Mutating a minibinder against a DUF3558 domain

The surface we are looking at is the face of a β-sheet, bordered by loops rich in polar and charged residues. It belongs to our target, a DUF3558 domain-containing protein from Amycolatopsis. A 75-residue minibinder covered it, laying helix 3 across the strands and helix 1 along the neighbouring loops. All structures and binding effects here were computed, so however plausible they seem, none was measured.

The target sequence: MAAADVLKSMDACTVLNQLLAGQGFDQGERKTTRNECVATKLDYGGLGIALDPVQNLAELQAQLPGTTGLQISGRKALMGQPSGPGSCEVGLEVDEHARAVVIASISRSDLRDQVCTAAQELATKLEPVLPRG

The starting binder: MSKEEEKEEQKKFREKLKILFELLEKFEKGEISIEELKEELKILKSFMPSKDSFQFAILEKQVESLEKKYKKEKQ

Computed backbone of the complex, before any changes:
Amino acid sequence: MAAADVLKSMDACTVLNQLLAGQGFDQGERKTTRNECVATKLDYGGLGIALDPVQNLAELQAQLPGTTGLQISGRKALMGQPSGPGSCEVGLEVDEHARAVVIASISRSDLRDQVCTAAQELATKLEPVLPRG
Amino acid sequence: MSKEEEKEEQKKFREKLKILFELLEKFEKGEISIEELKEELKILKSFMPSKDSFQFAILEKQVESLEKKYKKEKQ
Repeated sequence: MAAADVLKSMDACTVLNQLLAGQGFDQGERKTTRNECVATKLDYGGLGIALDPVQNLAELQAQLPGTTGLQISGRKALMGQPSGPGSCEVGLEVDEHARAVVIASISRSDLRDQVCTAAQELATKLEPVLPRG
Repeated sequence: MSKEEEKEEQKKFREKLKILFELLEKFEKGEISIEELKEELKILKSFMPSKDSFQFAILEKQVESLEKKYKKEKQ
């Protein structure tokens, strides 16, 4: 089974709710037409995951040229703040034609410097759930 | 729409997202109302490029949560 097909069978909100259990976030909500989920916590911000079975990590880097490479538990990843200092995106390689993306968005000004750490922490929790291509 | 027009629209949209984060900070400090924040969110939504933005969806949910809290405290 191709990793992209495994991503299609996953439910982004089921996954996000499991990864955020006990941390005070609301139930994840679908707000786009894709396999994506967002959850928020009052007086903090929001976290989201996108399970993309059609676009890869190289395409993400081309769309967001300010991203830098890293590894999350040995998986190739990209991280950047293309929408400014209040949000941070971490893209995780899944396959030649698939990726996962984590977005953290922190609205509290005193916590905003932690936004990329928050994205990396969620990406670290997500990584073992993703298929290996 | 050409690839350059799409890239330019995406750039403009991302610049407006940065402004929204500044407005969220002003709302947090009591410098603007929830009604003003919602109006800016509606304006930002009108500039969304070719389809749903995942980043916008997160911010939209955040503003909705703030509105819900604000209305409870007002009543």

A script chose the mutations, which were always in the binder. Each variant was built on the best design so far, the incumbent, and compared with it.

1. We began with E8->L and Q55->E. E8 in helix 1 had no lasting contact with the target, while Q55 in helix 3 rested on target I103. The pair was predicted to strengthen binding and became the incumbent. L8 stayed clear of the target, and E55 kept I103 but approached the like charge of target E89. These contacts do not explain the gain.

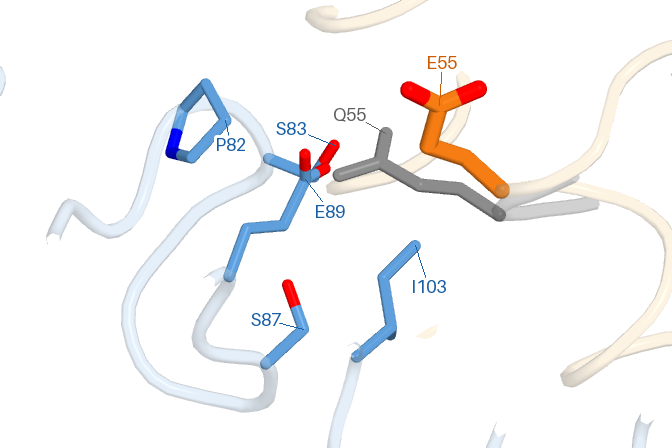
Q55->E beside target S87, E89 and I103, with the old side chain in gray, the new one in orange and target residues in blue. Each close-up shows one of several predicted models, with close polar atoms joined by dashes; only those that persist from model to model count as bonds in the text.

2. Next came E60->P and E64->L in helix 3. Both glutamates formed salt bridges with target K31, and E64 also lay near target E29. The variant was far inferior by the score. Neither replacement held on to the target. Losing the acidic partners of K31 probably hurt, and proline, lacking a backbone NH, may also have disturbed the helix.

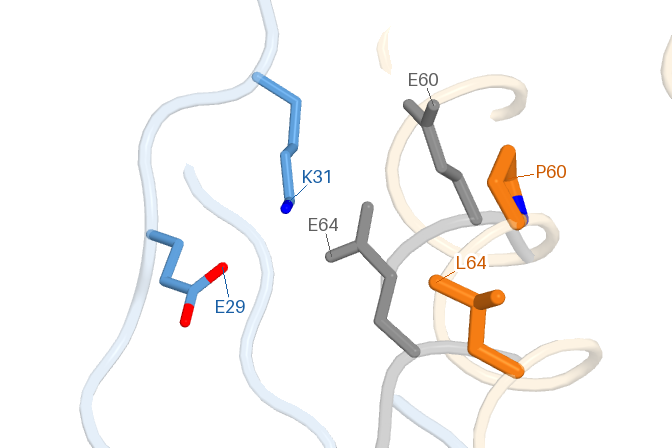
E60->P and E64->L near target E29 and K31.

3. Here E64->L was paired with I58->K, at a helix 3 position that sat against target V38, G46 and I103. Binding was predicted to weaken sharply, and the binder could not be placed reliably. Burying a charge on that nonpolar patch is a likely cause, although the E64 salt bridge was removed too.

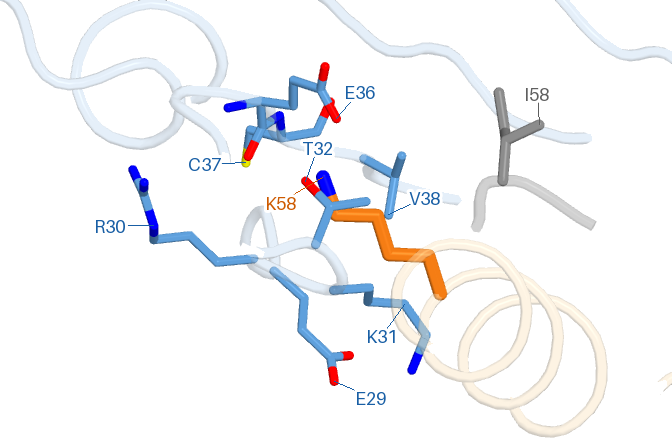
I58->K, with the variant laid onto the earlier design's pose, shown with target K31, E36 and V38.

4. L17->V shortened a helix 1 side chain that only grazed target S83. This was predicted to be beneficial, and it joined the incumbent. V17 settled against S83, as did binder R14, while binder F21 reached target R112 and binder E25 lost its salt bridge there. Perhaps the smaller residue let the helix sit more snugly on the loop.

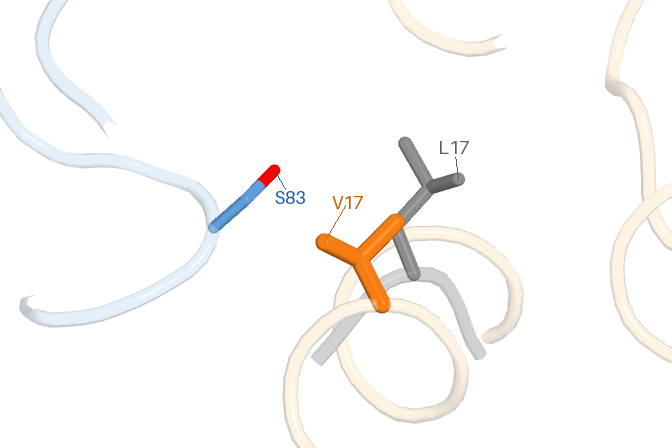
L17->V next to target S83.

5. Now take K18->F, F54->V and A57->S together. K18 lay along target S83 and G84, F54 spread over the sheet, including target V38, I49, A50 and I103, and A57 touched target K31. The combination was predicted to diminish binding greatly. F18 kept only G84, S57 added V38, and V54 gave up V38, I49 and A50. Valine may have been too short for this site, but it was not tested alone.

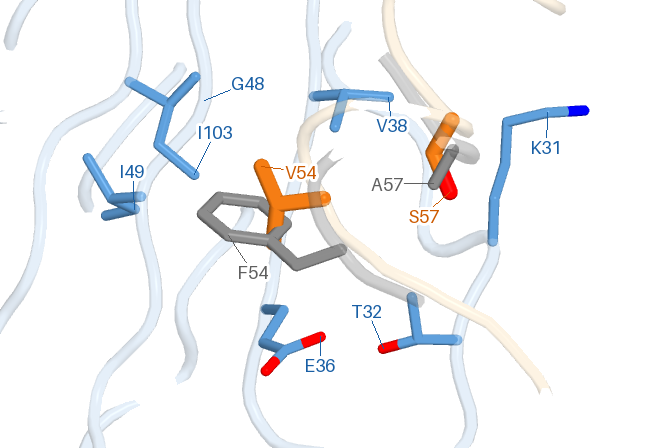
F54->V and A57->S among target K31, E36, V38, I49 and I103.

6. F54->H altered the same sheet-facing residue, and E64->W replaced a salt-bridge partner of target K31. Together they were predicted to be strongly deleterious. H54 retained just V38 and I103, W64 found no stable partner, and binder E60 also let go of K31. A polar ring probably suited the nonpolar patch poorly, though the lost charge pairs could matter as much.

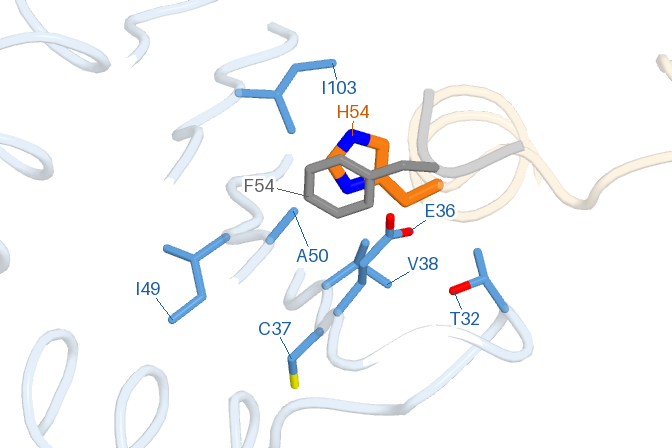
F54->H over target E36, V38, I49, A50 and I103.

7. This variant carried D52->S, E60->F and K61->P. D52, in the loop before helix 3, hydrogen-bonded to target T33 and paired with target R34. E60 paired with target K31, and K61 with target D26 and E29 while lying across V38 to T40. By the score, the result was far inferior. S52 only brushed its loop, and F60 and P61 disengaged. Lost salt bridges and a mid-helix proline are both plausible causes.

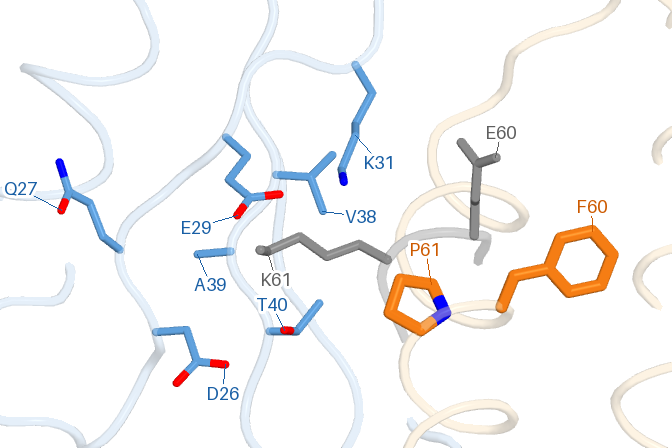
E60->F and K61->P near target D26, E29, K31, V38 and T40.

8. D52->N kept the shape but removed the charge of the residue engaging target T32, T33 and R34. It was predicted to weaken binding. N52 still hydrogen-bonded to T33 and, through its own backbone, to R34, but the salt bridge and the bond to the T33 backbone were gone. The amide apparently fitted this loop less well than the carboxylate.

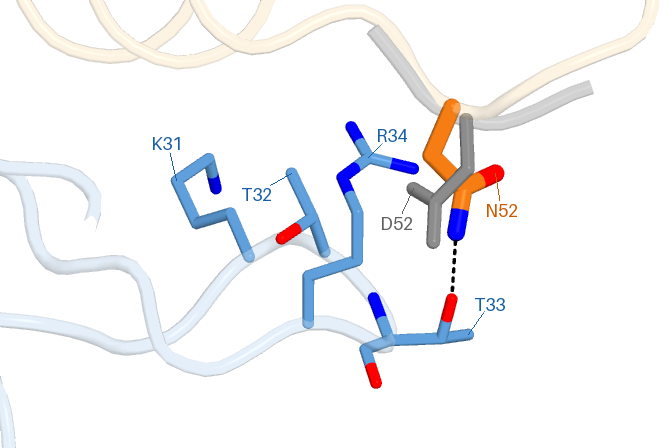
D52->N beside target T32, T33 and R34.

9. A57->S added a hydroxyl where helix 3 touched target K31. The mutation was predicted to be neutral, so alanine stayed. Serine made the same contact and nothing more, suggesting that either small residue fits. It also makes A57->S an unlikely sole cause of the loss in variant 5.

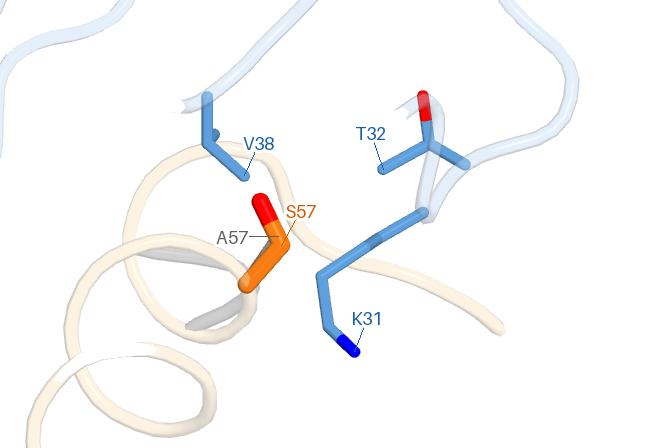
A57->S near target K31, T32 and V38.

10. Consider K18->Q, F54->L and Q62->M. K18 touched target S83 and G84, F54 covered the sheet around target I103, and Q62 lay on target T40, G45 and G46 with a hydrogen bond to S105. The set was predicted to boost binding, and the incumbent took all three. Q18 kept both loop contacts, and L54 held E36, G48, I49 and I103. M62 traded the hydrogen bond for packing against S105 and S107, while binder I58 extended to target L47 and G48. Closer nonpolar packing may explain the gain, but no single mutation can take the credit.

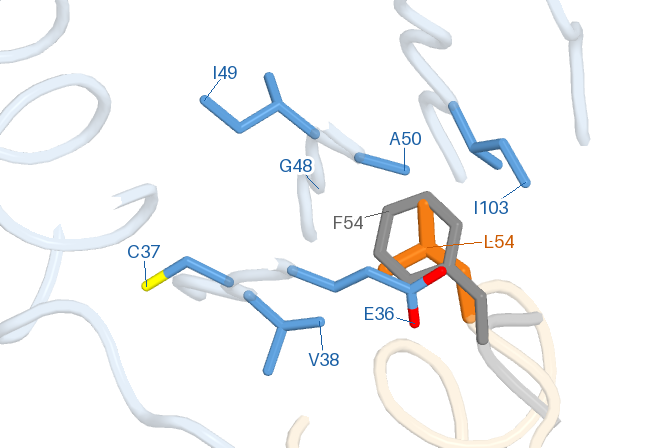
F54->L over target E36, V38, G48, I49 and I103.

11. A57->Q and S65->I enlarged two helix 3 residues, the first touching target K31 and the second hydrogen-bonded to target T40. The pair was inferior by the score. Q57 reached T32 and V38 and hydrogen-bonded to E36, while I65 met L42 but lost T40. Added contacts were evidently not enough, perhaps because of that lost bond or the accompanying shifts in helix 1 contacts.

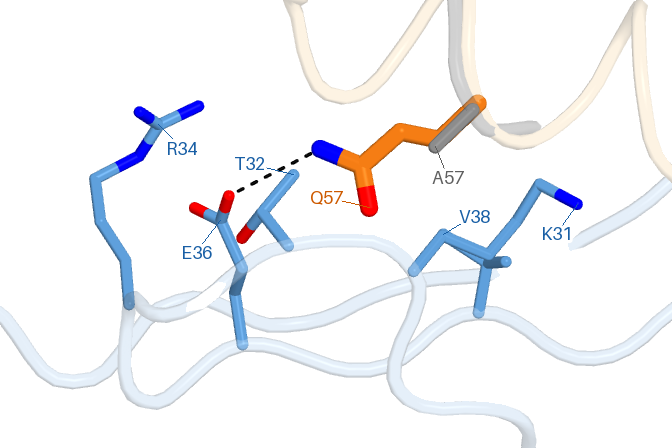
A57->Q among target K31, T32, E36 and V38.

12. F21->L, D52->G and I58->K spanned the interface. F21 in helix 1 lay against target G86, S105 and R112, D52 held the target loop from T32 to R34, and I58 covered the sheet. A large drop in binding was predicted, with no trustworthy placement of the binder. Both variants containing K58 ended this way, which points to the buried charge without isolating it.

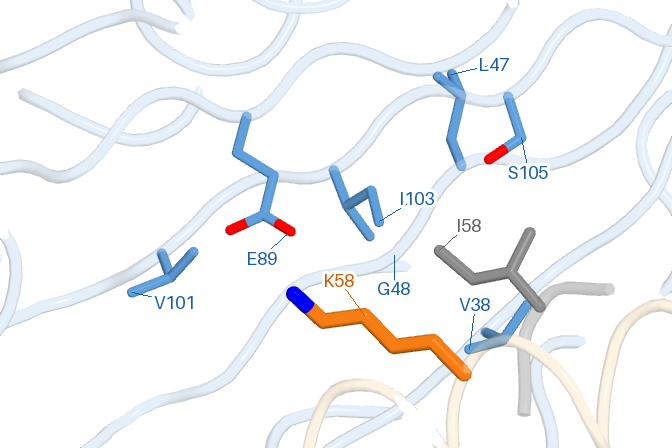
I58->K with target V38, L47, G48, E89 and I103.

13. D52->Q and E64->H removed the acids paired with target R34 and K31, respectively. They were predicted to be deleterious. Q52 lost the salt bridge and its hydrogen bonds to T33, H64 only skimmed K31, and helix 1 shed contacts with target S83 and G84. Weaker polar pairing at either site could account for this.

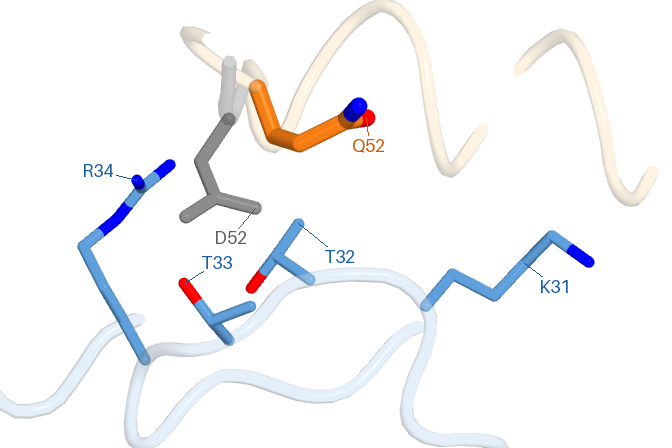
D52->Q beside target T32, T33 and R34.

14. We turn to F21->V, L59->V and S65->L. F21 contacted target G86, S105 and R112, L59 scarcely reached S105, and S65 hydrogen-bonded to target T40. Predicted binding diminished. V21 touched only S107, V59 stood clear, and L65 leaned on T40, K41 and L42 without the hydrogen bond. Losing the aromatic ring may have loosened helix 1, though the missing bond, shared with variant 11, is also a candidate.

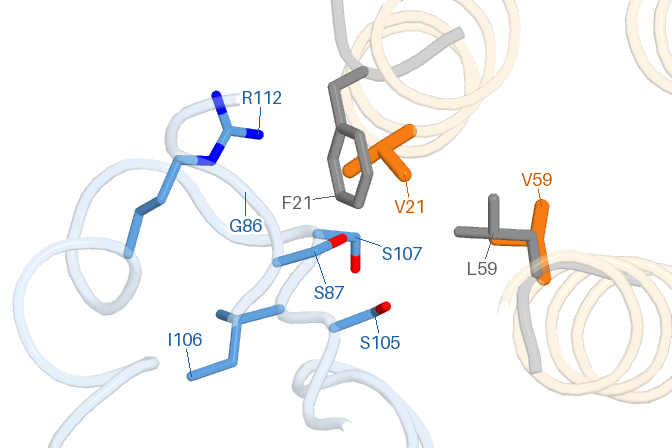
F21->V and L59->V near target G86, S105, S107 and R112.

15. K61->N and M62->H changed neighbours in helix 3. K61 paired with target E29 and stretched over V38 to T40, while M62 reached from T40 to S105 and S107. This variant was predicted to weaken binding. N61 hydrogen-bonded to T40 and H62 to S107, but the E29 salt bridge vanished, along with that between binder E60 and target K31. The new bonds seemingly could not replace the charge pairs and broader packing.

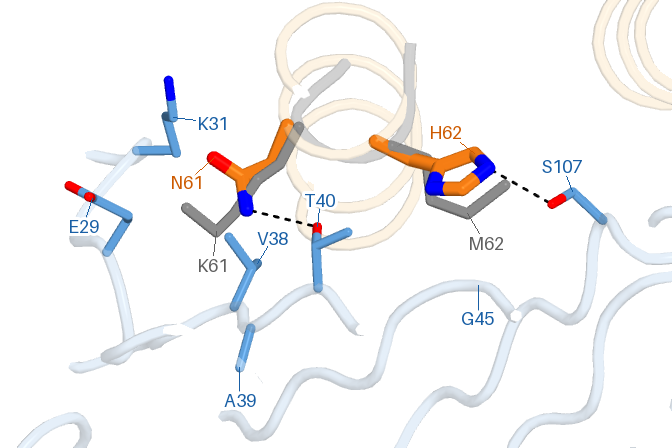
K61->N and M62->H among target E29, K31, V38, T40 and S107.

16. E55->Q restored the starting residue at a position now hydrogen-bonded to target S83 and S87. The score was essentially unchanged, and E55 remained. Q55 bonded to S87 and S105 and touched I103. Either side chain could apparently serve these serines, so the charge is a doubtful explanation for the gain in variant 1.

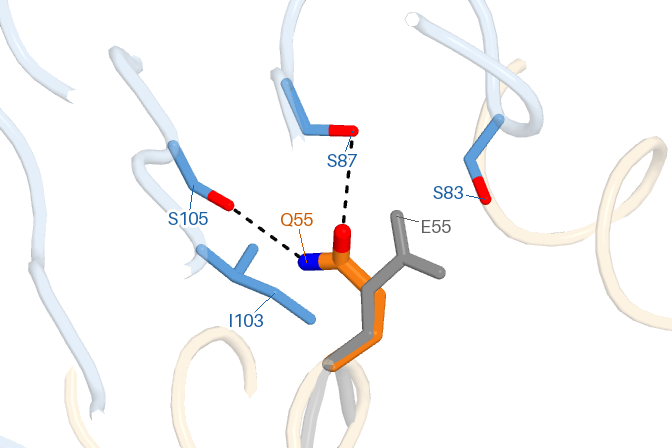
E55->Q near target S83, S87, I103 and S105.

17. D52->S, this time alone, shortened the residue that hydrogen-bonded to target T33 and paired with R34. It was predicted to be neutral, and the incumbent kept D52. Serine touched T32 and hydrogen-bonded to R34. The salt bridge was thus dispensable, and the loss with asparagine probably reflected geometry more than charge alone. In hindsight, E60->F and K61->P look the likelier culprits in variant 7.

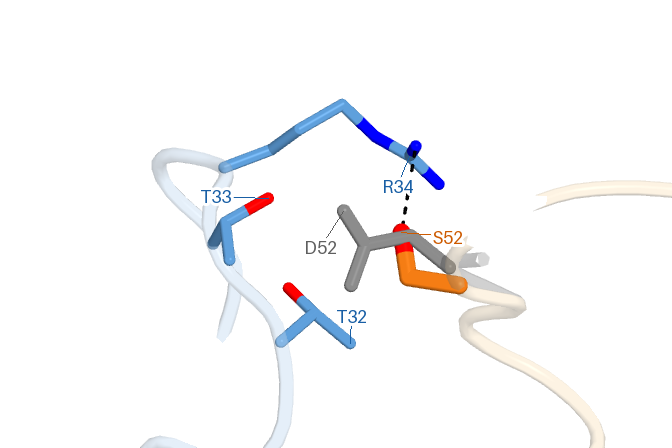
D52->S beside target T32, T33 and R34.

The best design overall was variant 10, carrying E8->L, L17->V, K18->Q, F54->L, Q55->E and Q62->M. It was far superior to the start by the score, and its interface was modelled with confidence.

Its sequence: MSKEEEKLEQKKFREKVQILFELLEKFEKGEISIEELKEELKILKSFMPSKDSLEFAILEKMVESLEKKYKKEKQ

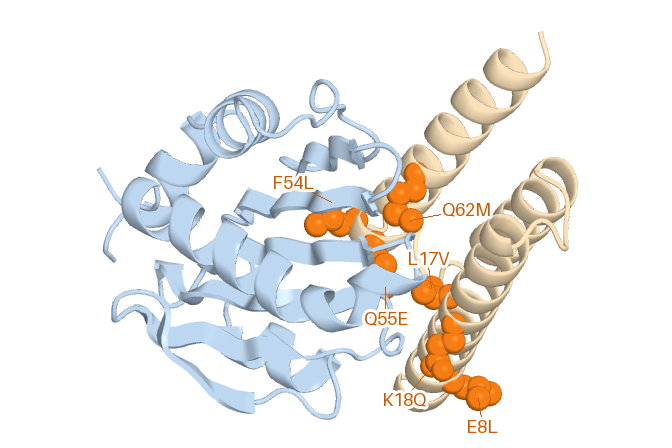
The whole final complex, with the target in pale blue, the binder in pale orange and the side chains that differ from the start as orange spheres.

So what does this target want? On the sheet around target V38, G48 and I103, the predictions favored nonpolar cover from helix 3: leucine or phenylalanine at binder position 54 and isoleucine at 58, with methionine at 62 reaching toward target S105. Around that core they favored complementary charges, with binder E60 and E64 facing target K31, and binder K61 facing target E29.

At the edges, the predictions favored aspartate or serine at binder position 52, glutamate or glutamine at 55, a small residue at 57, and serine at 65 to hydrogen-bond with target T40. In helix 1, they favored valine at 17 against target S83 and keeping the ring of F21 beside target R112.

They disfavored lysine at binder position 58, valine or histidine at 54, proline within helix 3, amides at 52, bulky nonpolar residues at 65, and removal of the acids facing target K31. Most of those warnings came from combined mutations, so take them as tendencies in the predictions.